Interviewer: What surface of the target, septicolysin, does this 85-residue minibinder cover?

Designer: A mostly helical one, mixing charged and polar side chains with tryptophan, tyrosine and methionine. All the structures and binding outcomes here are computed predictions, with no assay behind them.

Interviewer: The target sequence is: MNSITLGEALNNRADLQTKIAQLITRLGDNIKVQEGDAPALSPQTLKMELFAAIDALGALIERINKTNIATDFDERRKLSEALIERENLMKKRQVVQQMIDKASENSNRYSMSEIKFISVVNVEALSKEYDQLSKLWRELDNQIQAINWRTELL

The starting binder is: SAIERGKELYRRVKGKPKAQKIVYMAFSQYKNLALKFKDDKKFREEAYEEALEKVEEGEKEVGEEAKEDIEELKRIIEELDEELQ

Here is the predicted structure of the unmutated complex.
């Protein structure tokens, strides 16, 4: 079998990253043994497997990047651009959440008799903005995932 | 774990394109969002509900041969939500 979807490739990338982490741990655990013992696994074999996995990951990432750049998202945007927009929506959403958290925080008054802190932002408006950013993110993400599923990895 | 069960289900349904799409769209997306944004409870809850909606829609689309797979998918998603509480 020869072709996979972009969605499958993204899952394979995650699996390779996990495998590499596991191989790094196993390699480290098998570098030294107590005098008189043998390692449970050969470091030379583990290193060979690890380097092969690293090479495979790099090749997969290159194909994913090429596919993201070449794939249309809509009439105006490539998939790579939509991915950046999705990330930006989430960052903005996190900023709004942080503002809400800060405005809602029960202030620790370090001088109870002299200085009082008050909120200068409208929490209700921020909450509505948070909800709108979440909605836009979800709508964009659903479109991205549908494209990932139907797009053949280049 | 729920994540490993979901990955296993995805592999098992490779011969069933409609079911595999539903597993991808519901489970993979929910897992990725919930792990990436685990400290954002409101967003995780929204992602969970959307995943259940996708399962429900998928139940209407699959044939009899995949109904057990979609029922297992729902249980896996519910189990992952419980693990993330």
């Amino acid at each position: 079998m020869n072709s996979i979807t972009l969605g499958e490739a993204l899952n394979n990338r995650a699996d390779l990253q996990t495998k590499i982490a596991q191989l790094i741990t196993r390699l480290g655990d098998n570098i030294k043994v107590q005098e008189g013992d043998a390692p449970a696994l050969s470091p030379q074999t583990l290193k060979m497997e690890l380097f092969a996995a690293i090479d495979a990951l790099g090749a997969l990432i290159e194909r994913i990047n090429k596919t993201n750049i070449a794939t249309d998202f809509d009439e105006r945007r490539k998939l790579s651009e939509a991915l950046i927009e999705r990330e930006n929506l989430m960052k903005k959403r996190q900023v709004v959440q942080q503002m809400i958290d800060k405005a809602s925080e029960n202030s620790n008054r370090y001088s109870m008799s002299e200085i009082k802190f008050i909120s200068v932002v409208n929490v209700e408006a921020l909450s509505k903005e948070y909800d709108q950013l979440s909605k836009l993110w979800r709508e964009l993400d659903n479109q991205i995932q549908a494209i990932n599923w139907r797009t053949e990895l280049l | 774990s729920a994540i490993e069960r979901g990955k296993e289900l995805y592999r098992r349904v490779k011969g069933k394109p409609k079911a595999q799409k539903i597993v991808y769209m519901a489970f993979s997306q929910y897992k990725n969002l919930a792990l990436k944004f685990k400290d954002d409870k409101k967003f995780r809850e929204e992602a969970y509900e959307e995943a259940l909606e996708k399962v429900e829609e998928g139940e209407k689309e699959v044939g009899e041969e995949a109904k057990e797979d979609i029922e297992e998918l729902k249980r896996i998603i519910e189990e992952l939500d419980e693990e993330l509480q």

Binder K54, in helix 3, hydrogen-bonds to target N142. Is K54N worth making?

Designer: Probably not; binding is predicted to fall. No reliable pose emerges, but asparagine may be too short to reach N142.

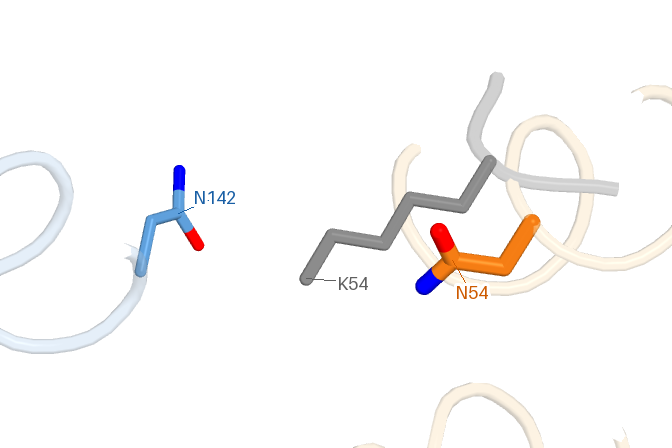
K54N beside target N142, with the old side chain gray, the new one orange and target residues blue. Only one of the repeated predictions is pictured each time, with dashes for its possible hydrogen bonds; the text follows the consensus of the predictions, so the two can differ.

Interviewer: Binder loop residue F37 rests on target M90, while E46 in helix 3 pairs with target R138 and lies near the like-charged D131. How does binding shift with F37L+E46Q?

Designer: Downward, in the prediction, and the pose is uncertain. Losing either the ring or the salt bridge could be responsible.

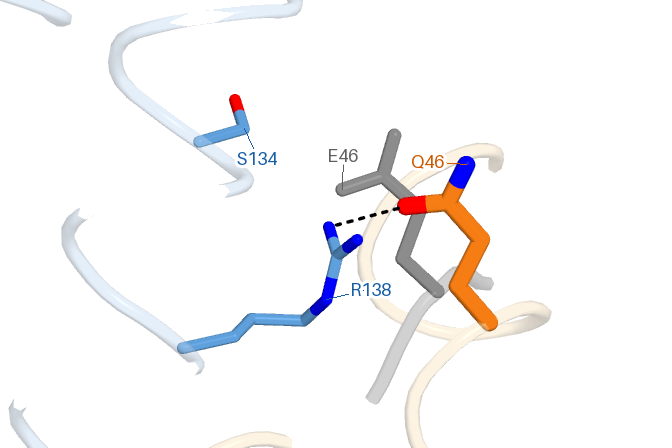
E46Q with target S134 and R138.

Interviewer: In binder helix 2, K21 lies against target W149, and Q29 hydrogen-bonds to target D141 and Q145. Does binding go down after K21F+Q29L?

Designer: Yes, predicted binding drops, with no dependable pose. Leucine cannot make those hydrogen bonds, though either replacement may be at fault.

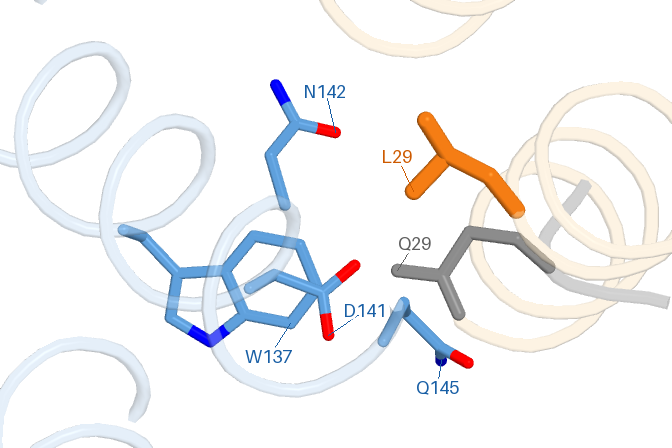
Q29L with target W137, D141, N142 and Q145.

Interviewer: Binder E50, in helix 3, has a salt bridge to target R138 and a hydrogen bond to N142. Is E50Y worthwhile?

Designer: Probably not; weaker binding is expected. The contacts are unresolved, but a bulky ring may fit poorly beside R138.

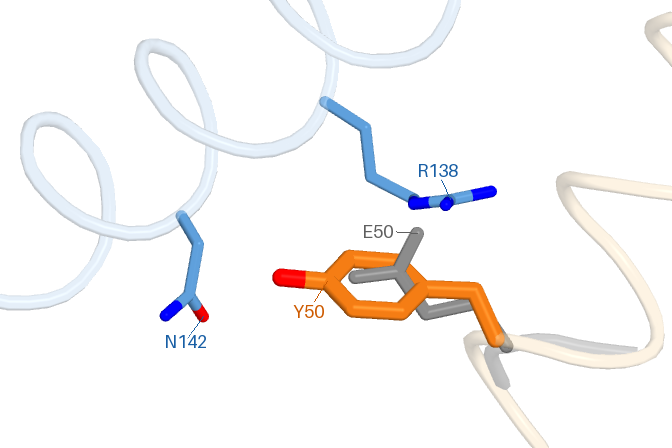
E50Y with target R138 and N142.

Interviewer: Binder Y24, in helix 2, touches target G7 and W149 and hydrogen-bonds to Q145. Binder K42, in helix 3, lies on target Y130 and pairs with D131. Which way does Y24M+K42M move binding?

Designer: Sharply downward, as modelled. No clear pose remains. Giving up the aromatic ring, the positive charge or both could explain it.

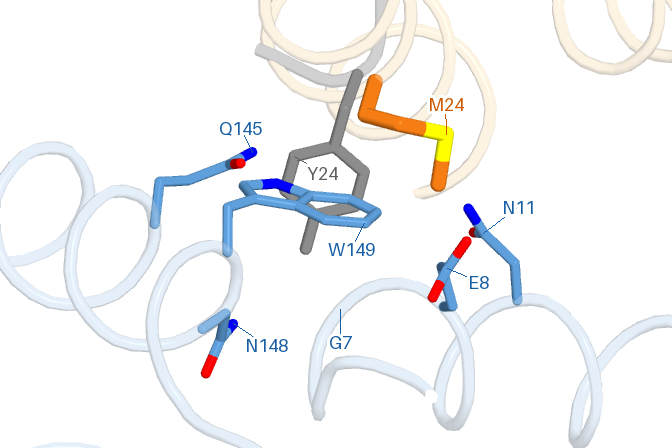
Y24M with target G7, Q145 and W149.

Interviewer: Binder loop residue D40 forms a salt bridge with target R93 and a hydrogen bond with Y130. Does D40Y lower binding?

Designer: Yes, a large loss is predicted, without a trustworthy pose. The small acid probably complements R93 in a way that bulky, neutral tyrosine cannot.

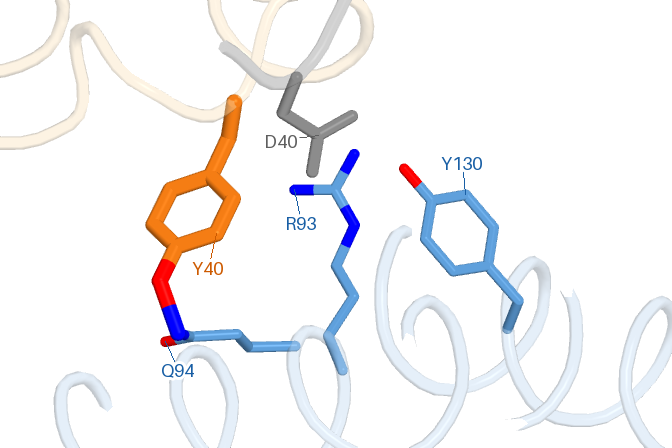
D40Y with target R93, Q94 and Y130.

Interviewer: Back to binder Y24, on target G7, Q145 and W149, and binder F37, on target M90. Is Y24F+F37H worth it?

Designer: Probably, yes. A gain in binding is predicted, and this becomes the current lead. F24 keeps G7 and W149 but loses the bond to Q145, while H37 still meets M90. Binder S28, K42 and E46 gain hydrogen bonds to target N11, Q97 and Y130 respectively, and K42 and E46 lose their salt bridges. The interface may settle differently, but neither replacement can take the credit alone.

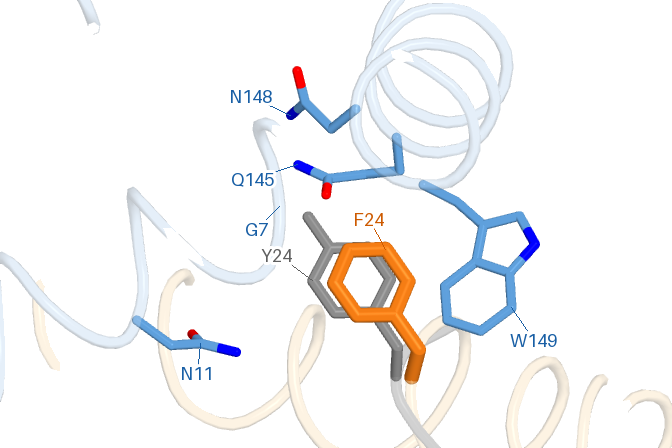
Y24F with target G7, Q145 and W149.

Interviewer: Binder K42 now bonds to target Q97 and lies along Y130. How does binding respond to K42E?

Designer: It shifts far downward in the prediction, leaving no reliable pose. Glutamate is shorter and reverses the charge, so it may miss Q97 or be repelled by target D131.

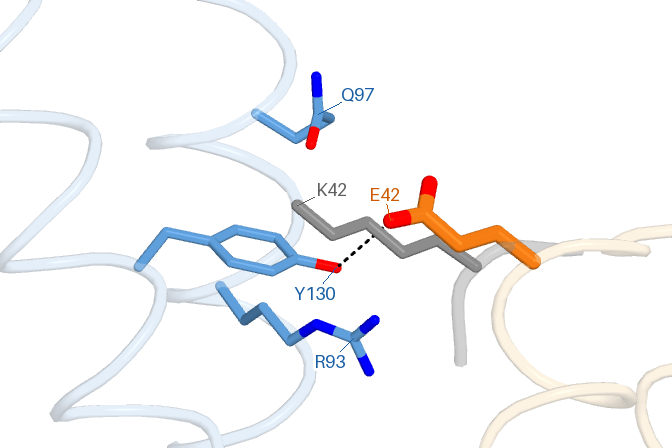
K42E with target R93, Q97 and Y130.

Interviewer: Binder F43, in helix 3, nestles among target M90, R93 and W137. Does F43R weaken binding?

Designer: Yes, a steep fall is computed. The pose is uncertain, but arginine would replace nonpolar packing with a positive charge next to R93.

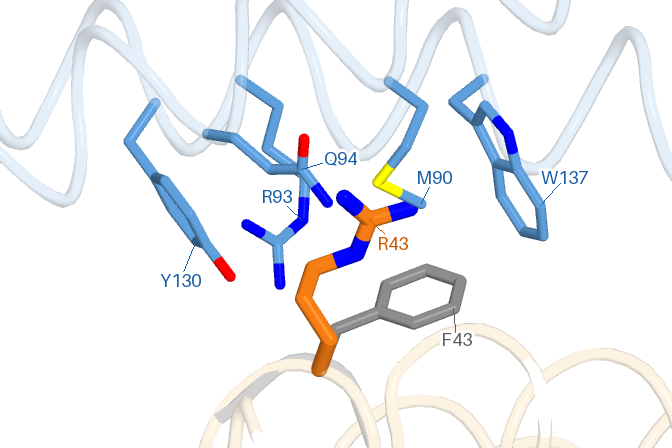
F43R laid onto the earlier design's pose, with target M90, R93 and W137.

Interviewer: Binder K54 still hydrogen-bonds to target N142. Is K54T worth trying?

Designer: Probably not; predicted binding falls a long way. There is no dependable pose, though threonine, like asparagine, may lack the reach.

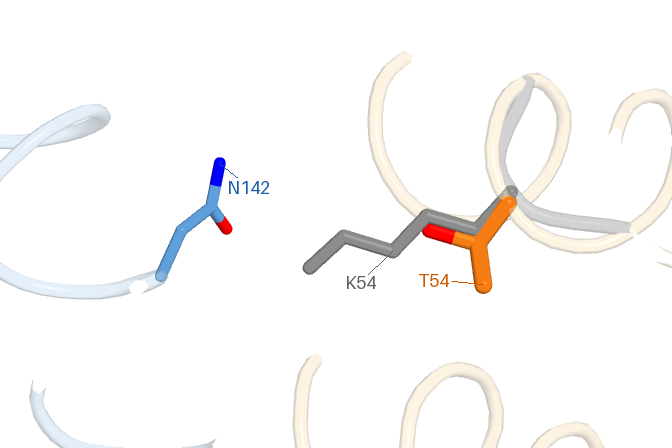
K54T laid onto the earlier design's pose, with target N142.

Interviewer: With binder F24 against target G7 and W149, and K54 bonded to target N142, what does F24Y+K54Q do?

Designer: It shifts predicted binding downward. Y24 keeps that packing without recovering its bond to Q145, Q54 only grazes N142, and binder K42 loses its bond to target Q97. Shortening residue 54 is a plausible cause, but the restored hydroxyl may contribute.

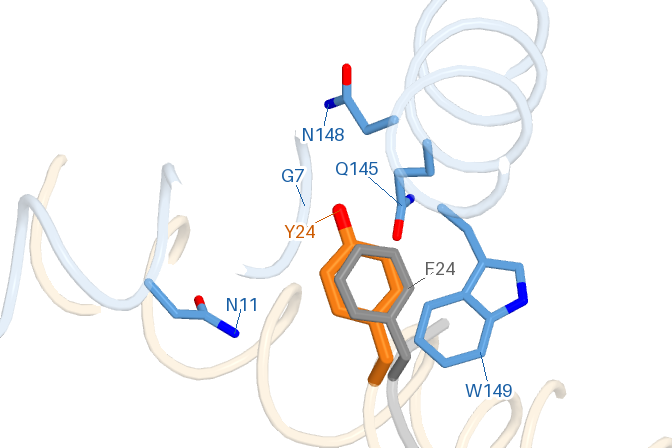
F24Y with target G7, Q145 and W149.

Interviewer: Binder K7, in helix 1, forms a salt bridge with target D15, and binder Q29 bonds to target D141 and touches Q145. Does binding drop with K7H+Q29N?

Designer: Yes, it is expected to. H7 hydrogen-bonds to D15, and N29 to both D141 and Q145. Perhaps those bonds cannot repay the lost salt bridge, although the two effects are not separated.

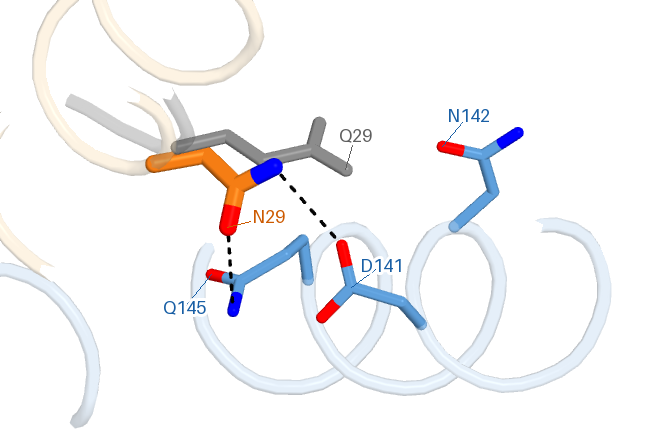
Q29N with target D141, N142 and Q145.

Interviewer: Binder E50 still leans on target R138 and pairs with its charge. Is E50N worth making?

Designer: Probably, yes. Predicted binding improves, making this the current lead. N50 stays against R138 and hydrogen-bonds to it. A compact polar group may fit here better than glutamate or tyrosine, even without a salt bridge.

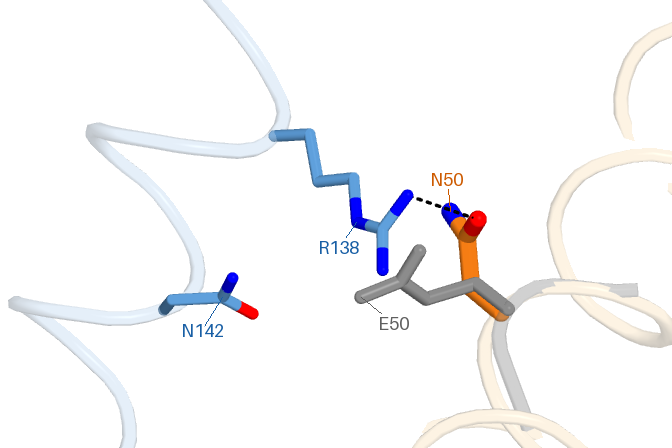
E50N with target R138 and N142.

Interviewer: Binder V13, in helix 1, has no lasting contact with the target. Does V13T shift binding at all?

Designer: It shifts upward in the prediction, so this is now the current lead. T13 makes no consistent contact either. Binder F24 picks up target N148 and binder M25 picks up target N142, while binder Y10 and Q20 leave target W149. An indirect adjustment is possible, but the contacts do not clearly explain the gain.

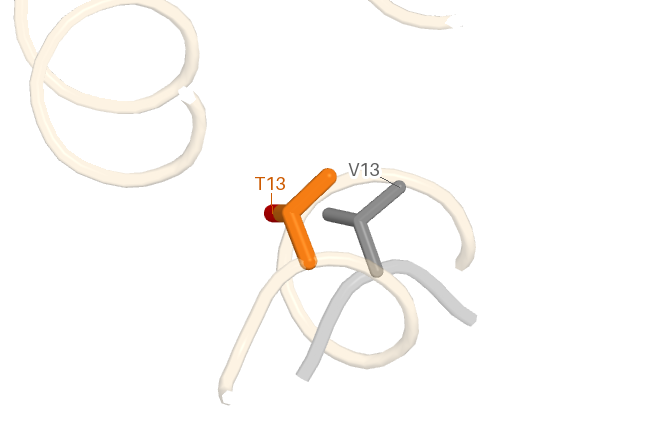
V13T, with no target residue close enough to draw.

Interviewer: In this lead, binder F43 still sits among target M90, R93 and W137. Does F43R reduce binding here?

Designer: Yes, the predicted loss is again large. R43 only brushes target M90 and Q94. Binder L33 and H37 lose their packing with target W137 and M90, and binder D40 loses its salt bridge to R93. That suggests the phenylalanine anchors the whole patch.

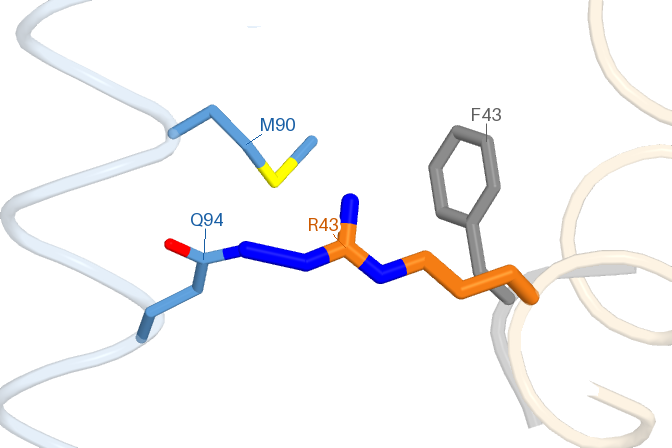
F43R with target M90 and Q94, the old binder laid onto the new pose.

Interviewer: Binder P17, in helix 2, just skims target W149, and binder E46 rests on target Y130 and bonds to it. Is P17L+E46W worthwhile?

Designer: Probably not; much weaker binding is predicted, with no clear pose. Tryptophan may crowd Y130 and break that bond, though replacing proline could also alter helix 2.

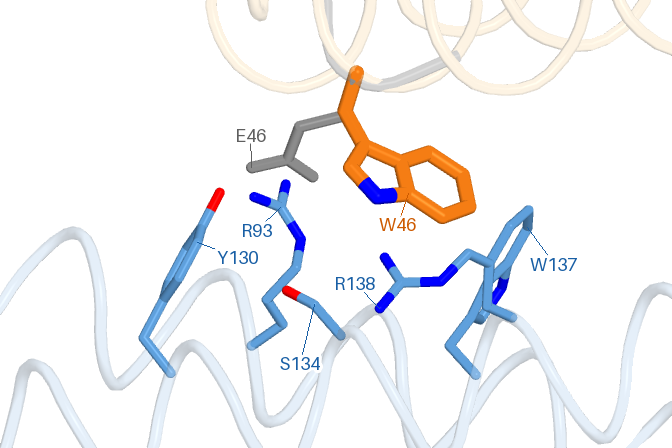
E46W with target Y130, S134, W137 and R138.

Interviewer: Binder S28, in helix 2, now makes only glancing contact with target N11. How does binding move with S28H?

Designer: Downward, as computed. H28 both hydrogen-bonds to N11 and presses against it, so the contacts do not account for the loss.

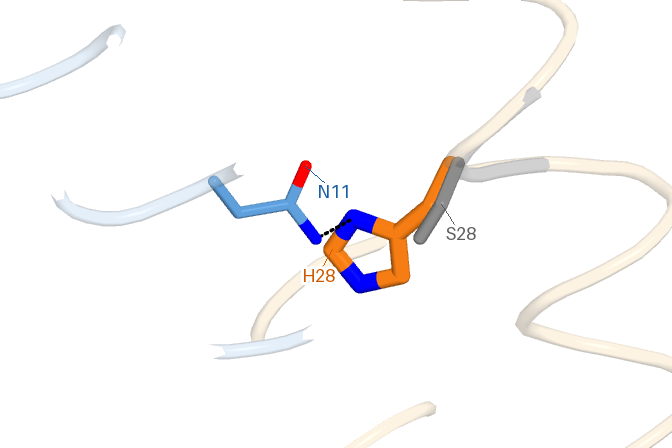
S28H with target N11.

Interviewer: Which design comes out best overall?

Designer: The one carrying V13T+Y24F+F37H+E50N. It is predicted to bind far better than the start, with a confidently modelled interface.

Its sequence is: SAIERGKELYRRTKGKPKAQKIVFMAFSQYKNLALKHKDDKKFREEAYENALEKVEEGEKEVGEEAKEDIEELKRIIEELDEELQ

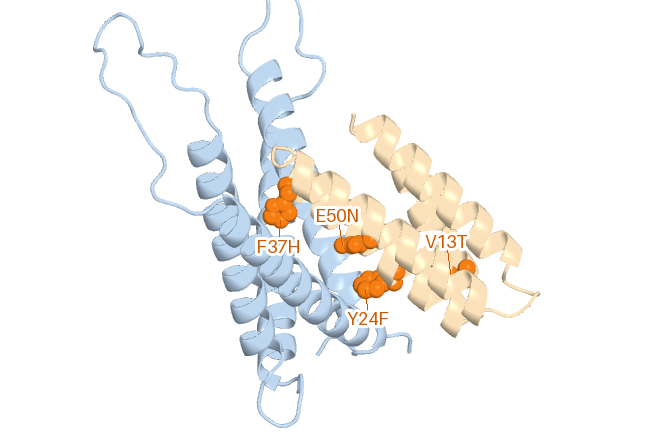
The final complex, with the target pale blue, the binder pale orange and side chains that differ from the start as orange spheres.

Interviewer: What does this target want from a binder?

Designer: The predictions favor two packing patches. In one, binder F43 meets target M90, R93 and W137, flanked by binder L33 and H37. In the other, the ring of binder F24 covers target G7, Q145, N148 and W149, with binder K21 and M25 alongside.

Around these, they favor a small acid at binder position 40 for target R93, and long lysines at 42 and 54 for target Q97 and N142. A compact amide at 50 suits target R138. Binder K7, Q29 and E46 seem worth keeping as polar partners for target D15, D141 and Y130, though that evidence comes only from paired replacements.

The predictions argue against arginine at binder position 43, an acid at 42, shorter side chains at 54, and bulky rings at 28, 40, 50 and possibly 46.